Biochemist: A tryptophan sits on a strand at this site, alongside helices rich in leucine, valine and methionine. The target is a bacterial PhnB-like domain-containing protein, and the design is a 92-residue minibinder.

Target: MRAIIPSLWFDGDLEDAVEFYTSVFPDAKVGDVYRQPDGTPVSASFEIAGQRFDAINGGPEFTFTEAVSFIVECESQDEVDHYWSVLTADGGAESQCGWLKDKFGLSWQVVPVEFLAMLQDPDAAKVQRVVDVMMTQTKLDLGPLRAAYAG

Starting design: GESLAAVFRRIRERHIKSEERRKLFIMFMRVVHLYARLNPDADVLPLTNVAGNRAFSIELIRVADRIYSFKITLERNGKRRVLDEGELRKPR

Structure prediction before any mutation:
């Protein structure tokens, strides 16, 4: 096996989608774009954080669901705030507990790595307090999470 | 063996009637899966979700390698009821 490559299906907005994802992520690169003779894009590739993605202009047959999501693991609240803002922009939707849909309906989770570390604490009371706060949030906010963790 | 996802689906279908409560319960289910995944060697994993006058609790107790005893309870207005319990197998 050489690689596992996410292949994304878009309803006629492939070029907008590639532009969106490569603008959101600072190290993103547009790969090949294949077009029909009239210039309409058929498929494309792009790379984010060293991960290749393929995308097709597949039409309305399929739509994204929450059954598949991509996780952006963040090192700080500033990164959480940034990716939350840019991924929900222009018709995206906030959901609960760090979940969102972007404007193409693709699901993302924006998660600070510090929150994941809190959930690994062997003190179940600390974990419970953190989860209580997290369950009230849309965008994850480390301020209240840290306060709950500390008790 | 029975999976944690199957147990949560059964609870959702039988005991969660409103759309808003169903969305919250699905999110709680996701958190329980994450909690269990992040703590593969823990012997006991308890977690509770409080929404309004309802508290859903799960307790996972490791009884053998990859086998967990589970108990799911509902507390409402000071009354506690066991909704489901049994054993499940956690795949690696």
């Amino acid at each position: 096996m050489r690689a596992i490559i996410p292949s994304l299906w878009f309803d006629g907005d492939l070029e907008d989608a590639v532009e969106f994802y490569t603008s959101v992520f600072p190290d993103a690169k547009v790969g090949d774009v294949y077009r029909q003779p009239d210039g309409t894009p058929v498929s494309a590739s792009f790379e984010i954080a060293g991960q290749r993605f393929d995308a097709i202009n597949g039409g309305p047959e399929f739509t994204f669901t929450e059954a598949v999501s991509f996780i952006v693991e963040c090192e700080s609240q500033d990164e959480v705030d940034h990716y939350w803002s840019v991924l929900t922009a222009d018709g995206g939707a906030e959901s609960q507990c760090g979940w969102l849909k972007d404007k193409f309906g693709l699901s993302w989770q924006v998660v600070p790595v510090e929150f994941l570390a809190m959930l690994q604490d062997p003190d179940a009371a600390k974990v419970q307090r953190v989860v209580d706060v997290m369950m009230t949030q849309t965008k994850l906010d480390l301020g209240p999470l840290r306060a709950a963790y500390a008790g | 063996g029975e999976s944690l996802a199957a147990v949560f689906r059964r609870i959702r279908e039988r005991h969660i009637k409103s759309e808003e409560r169903r969305k919250l319960f699905i999110m709680f289910m996701r958190v329980v899966h994450l909690y269990a995944r992040l703590n593969p060697d823990a012997d006991v994993l308890p977690l509770t979700n409080v929404a309004g006058n309802r508290a859903f609790s799960i307790e996972l107790i490791r009884v053998a390698d990859r086998i967990y005893s589970f108990k799911i309870t509902l507390e409402r207005n000071g009354k506690r009821r066991v909704l489901d319990e049994g054993e499940l197998r956690k795949p690696r």

How do they meet?

Structural biologist: The binder's second helix lies against the target's W99 and hydrophobic residues including L116, L119, V131 and M135. Its first strand meets target A124, Q128 and V131. All structures and binding effects here come from computation, not measurement. Each trial is compared with the template, the best design so far.

Biochemist: What does M27F+F28V do in the second helix?

Structural biologist: Predicted affinity decreases sharply. Binder M27 rests against target Q96, C97, W99 and M135, while F28 only grazes M135. The variant cannot be placed reliably on the target. A rigid ring may fit poorly where flexible methionine sits, but either edit could be responsible.

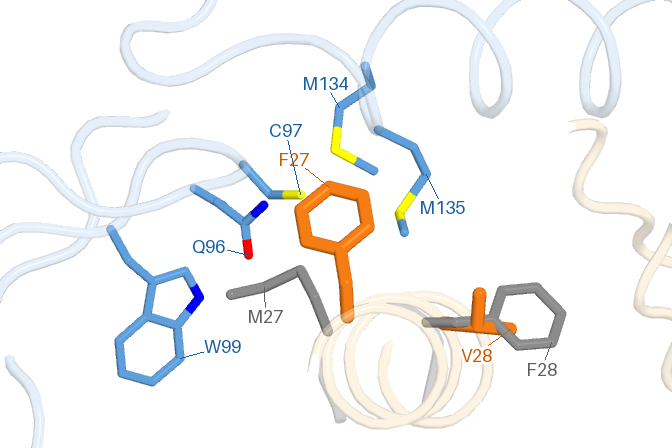
M27F+F28V overlaid on the template's pose, with old side chains in gray, new ones in orange, and target Q96, C97, W99, M134 and M135 in blue. Only one of the repeated predictions is pictured each time, with dashes for its possible hydrogen bonds; the text counts only contacts that most of the models share.

Biochemist: And V50K, on the first strand?

Structural biologist: The modelled interface deteriorates badly. V50 has no steady contact with the target, yet with lysine there no dependable binding pose emerges. The contacts do not explain this.

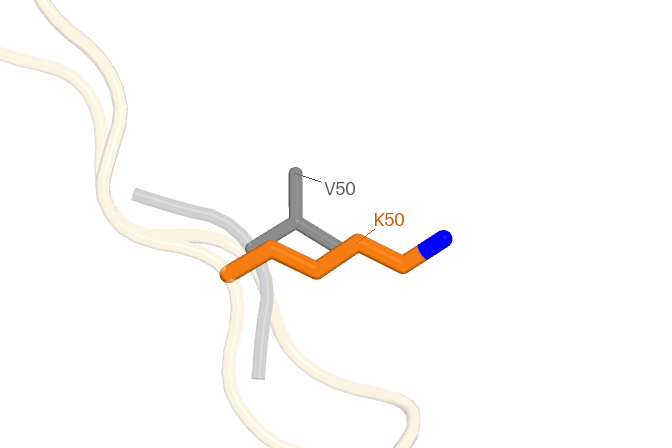
V50K, with no target residue near enough to draw.

Biochemist: What about K90L, in a loop near the binder's end?

Structural biologist: It is predicted to be very harmful. K90 makes no lasting target contact, and the variant's placement is uncertain, so no particular interaction accounts for the loss.

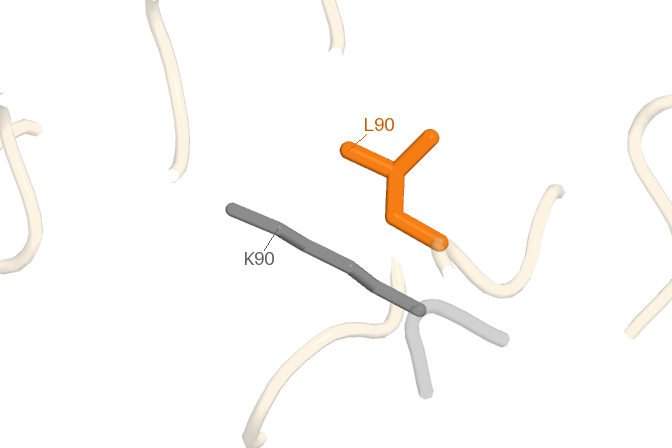
K90L overlaid on the template's pose, with no target residue close enough to show.

Biochemist: How does R12Q+P46S fare?

Structural biologist: Predicted affinity decreases greatly. Binder position 12, in the first helix, has no stable target contact either way. On the strand, P46 sits against target A124, whereas serine only brushes Q128. Binder L47 also loses Q128, although L38 gains packing against target Q120 and N49 against M135. Proline's rigid ring may help seat the strand, but this trial does not isolate it.

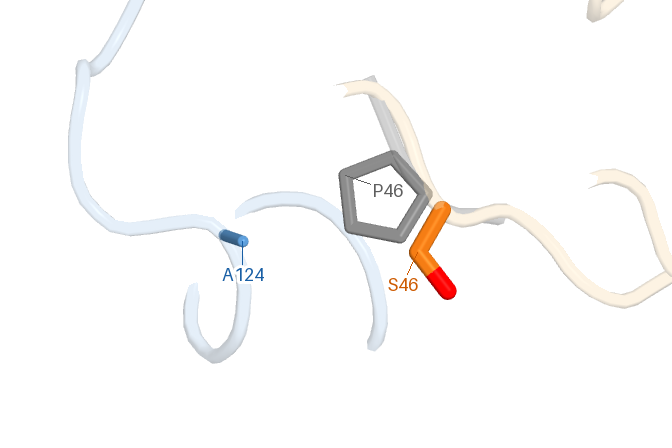
P46S beside target A124.

Biochemist: Further along that strand, what comes of L47V+N49Q?

Structural biologist: The modelled interface deteriorates a great deal. L47 lies against target Q128 and V131, and binder N49 just reaches target M135; the variant has no trustworthy pose. Valine may be too short to replace leucine, though the longer polar side chain at 49 could also matter.

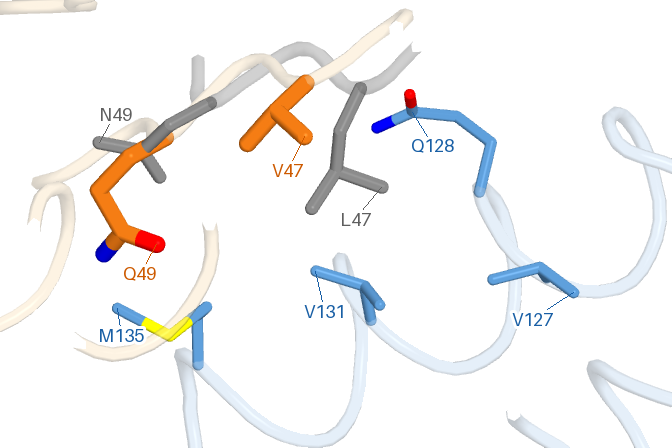
L47V+N49Q with target V127, Q128, V131 and M135.

Biochemist: What happens with L38K+L47F?

Structural biologist: Predicted affinity decreases steeply. Binder L38, at the end of the second helix, nestles against target L116 and L119, and its backbone hydrogen-bonds to target Q120. L47 covers target Q128 and V131. With both replaced, the binder finds no convincing position. A charge beside two leucines and a bulky ring on the strand are both plausible causes.

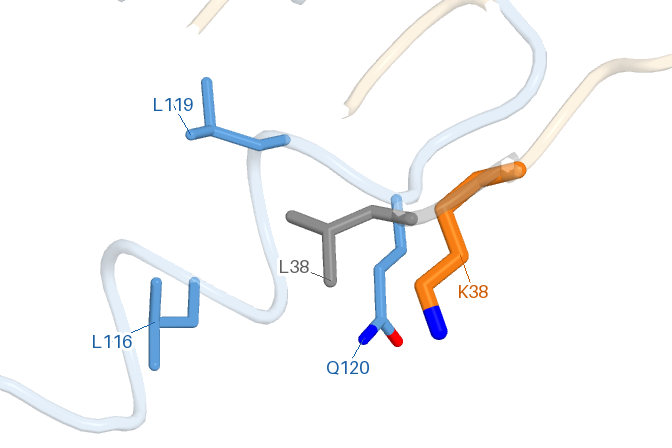
L38K with target L116, L119 and Q120.

Biochemist: And L47Q alone?

Structural biologist: That edit is predicted to be strongly harmful. Leucine's packing against target Q128 and V131 gives way to an uncertain arrangement. Glutamine is similar in size but polar, which suggests that the surface around V131 favors a hydrocarbon partner.

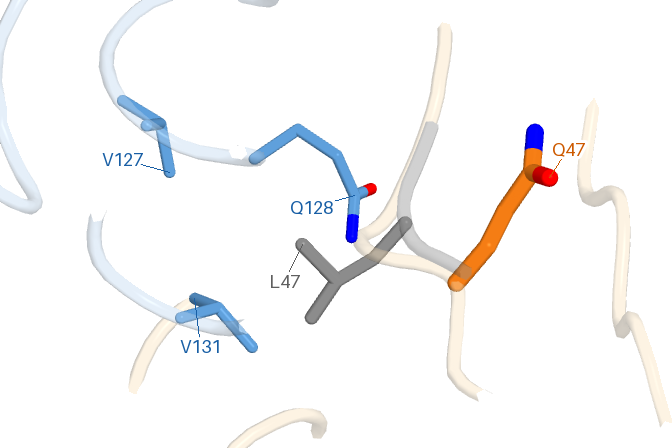
L47Q with target V127, Q128 and V131.

Biochemist: How about L24F+L47F?

Structural biologist: The modelled interface deteriorates severely. Binder L24, in the second helix, only skims target Q96 and M135, while L47 sits on target Q128 and V131. The variant settles into no reliable pose. Both trials containing F47 go poorly, so the ring may not fit, but neither tests it alone.

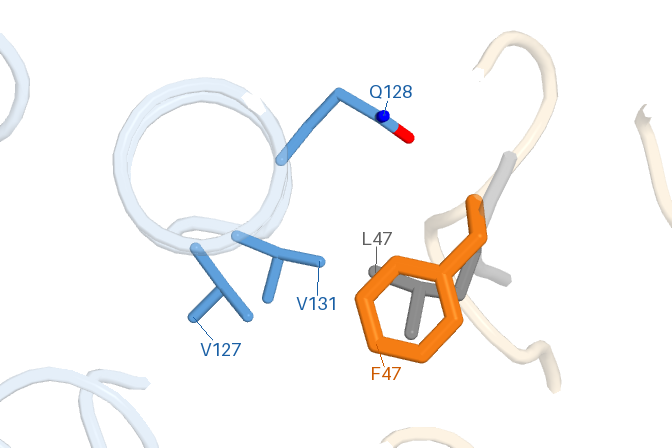
L47F with target V127, Q128 and V131.

Biochemist: What does L38Q do by itself?

Structural biologist: Predicted affinity decreases, though less drastically than in the earlier trials. Glutamine still lies against target L116 and L119, and a hydrogen bond to target Q120 remains. Since the partners are the same, the likely cost is a polar amide against nonpolar leucines. The starting design is still the template.

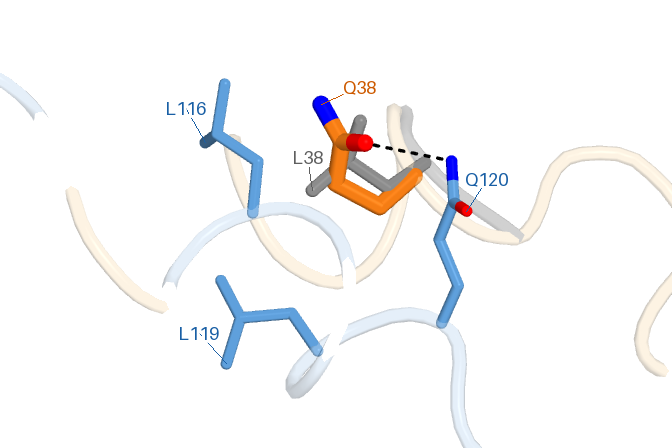
L38Q with target L116, L119 and Q120.

Biochemist: And N49V, on the first strand?

Structural biologist: The modelled interface improves, and this variant becomes the template. Asparagine hardly reaches target M135, whereas valine packs against it. Valine is nonpolar and well suited to strands, and either property may help beside a methionine. Elsewhere, binder L38 gains packing against target Q120, and binder L47 loses its contact with target Q128.

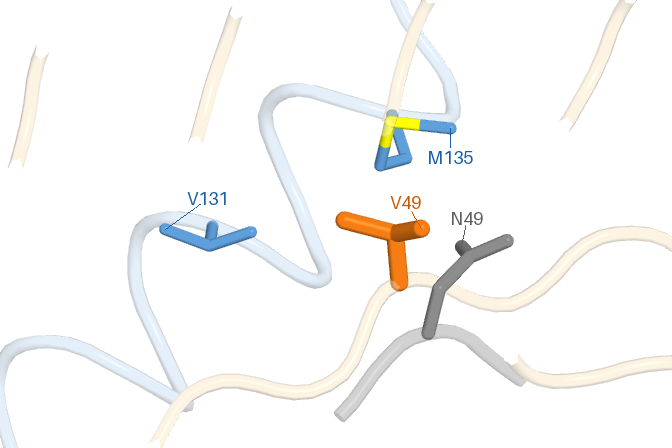
N49V with target V131 and M135.

Biochemist: What comes of R30H+L38H, both in the second helix?

Structural biologist: The pair is predicted to be very harmful. Binder R30 lies against target W99, and L38 against target L116, L119 and Q120; with two histidines, the placement becomes unreliable. Histidine lacks arginine's reach and is more polar than leucine, so either site could suffer.

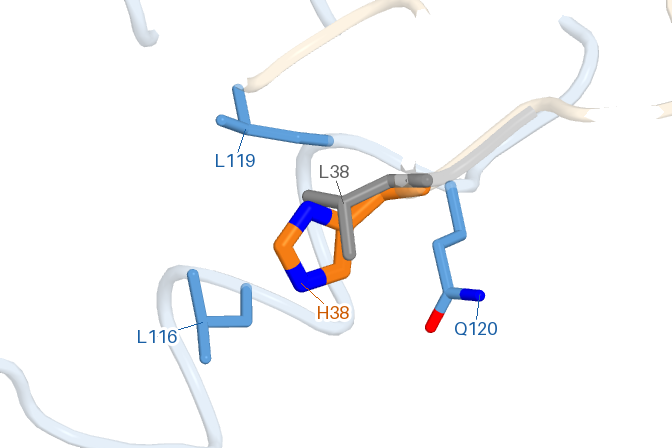
L38H overlaid on the template's pose, with target L116, L119 and Q120.

Biochemist: How does L38F+V49L compare?

Structural biologist: Predicted affinity decreases by a wide margin. In the template, L38 meets target L116, L119 and Q120, and V49 meets target M135, but the variant has no credible pose. Both replacements are hydrophobic and larger, which suggests that size or shape matters at one position at least.

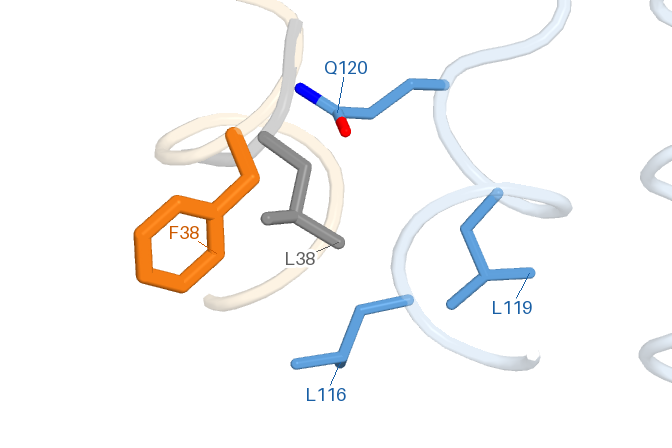
L38F with target L116, L119 and Q120.

Biochemist: And L47I+V49L?

Structural biologist: Here the modelled interface deteriorates sharply. Leucine at 49 keeps valine's packing against target M135. At 47, though, leucine rests on target V131, while isoleucine only grazes V127, Q128 and V131. Binder M27 picks up a contact with target Q96. Isoleucine's different branching may loosen the fit, but V49L appears in two poor variants and could share the blame.

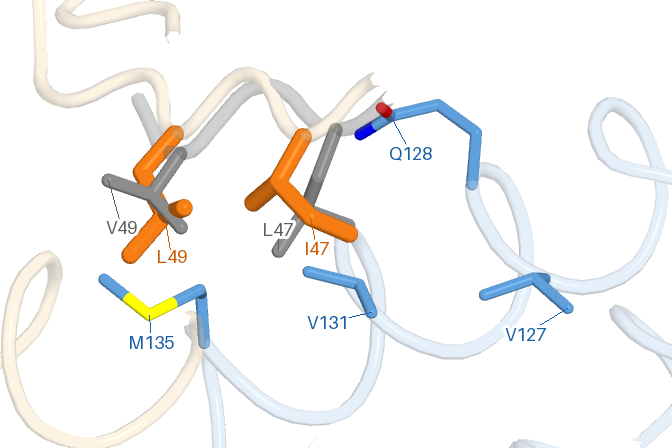
L47I+V49L with target V127, Q128, V131 and M135.

Biochemist: What about R21D+V50K?

Structural biologist: Predicted affinity increases, and both edits join V49 in the template. Binder position 21, in the second helix, has no lasting target contact before or after. V50 brushes target M135, whereas K50 forms a salt bridge with target D132. That charge pair is a plausible reason, yet V50K alone is predicted to be very harmful in the starting design. Lysine may depend on the neighboring V49, or R21D may contribute indirectly; the trials cannot separate these possibilities.

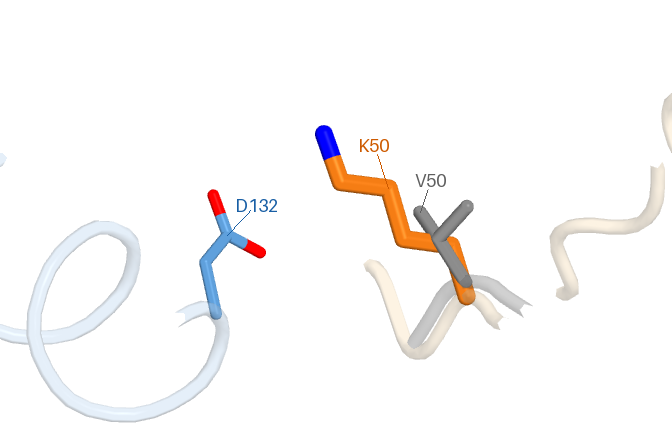
V50K with target D132.

Biochemist: What does N39F do, in the loop after the second helix?

Structural biologist: It is predicted to be highly harmful. Binder N39 hydrogen-bonds to the backbone of target L119, and with phenylalanine the binder cannot be positioned with any certainty. The ring cannot make that bond, which may be what pins this end of the helix.

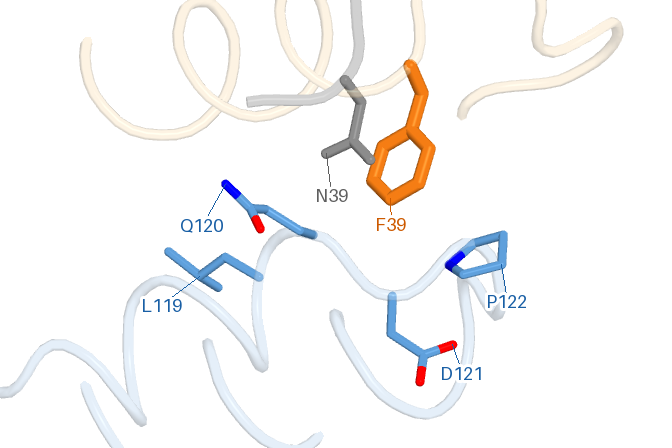
N39F with target L119, Q120, D121 and P122.

Biochemist: And R30F?

Structural biologist: Predicted affinity is about unchanged, so the template keeps R30. Phenylalanine lies against target W99 as arginine does and also reaches target Q109, while binder L34 loses its contact with target L116. The gain and loss may cancel, and a positive charge seems unnecessary beside this tryptophan.

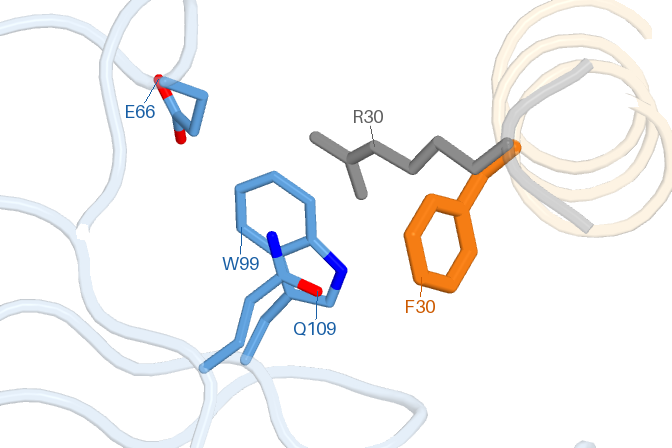
R30F with target E66, W99 and Q109.

Biochemist: Which design is best overall?

Structural biologist: The one carrying R21D+N49V+V50K. Its interface is modelled with confidence, and its predicted binding is far better than that of the start.

Final design: GESLAAVFRRIRERHIKSEEDRKLFIMFMRVVHLYARLNPDADVLPLTVKAGNRAFSIELIRVADRIYSFKITLERNGKRRVLDEGELRKPR

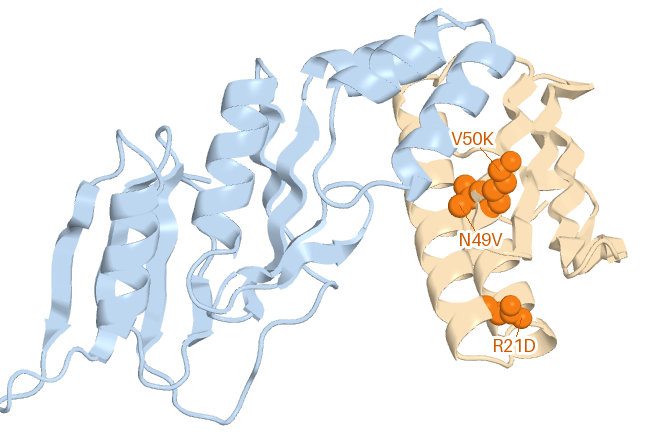
The whole final complex, with the target in pale blue, the binder in pale orange, and the side chains from R21D+N49V+V50K as orange spheres.

Biochemist: So what does this target want from a binder?

Structural biologist: The predictions favor a closely fitted, mostly hydrophobic face. Along the binder's helix, M27 meets target C97 and M135, V31 meets target V131 and M134, Y35 meets target V127, and L34 and L38 cover target L116 and L119. Either arginine or phenylalanine at 30 serves against target W99. On the binder's strand, the favored residues are proline at 46 against target A124, leucine at 47 against target V131, and valine at 49 against target M135.

Polar contacts complete the modelled interface: binder N39 bonds to the backbone of target L119, and the binder's backbone at 38 and 48 bonds to target Q120 and Q128. Lysine at 50 pairs with target D132, though it is favored here only alongside binder V49 and D21. The predictions argue against polar replacements at 38 and 47 and against phenylalanine at 39. Less certainly, since those edits come in pairs, they also discourage aromatic rings at 27, 38 and 47, valine or isoleucine at 47, and leucine at 49.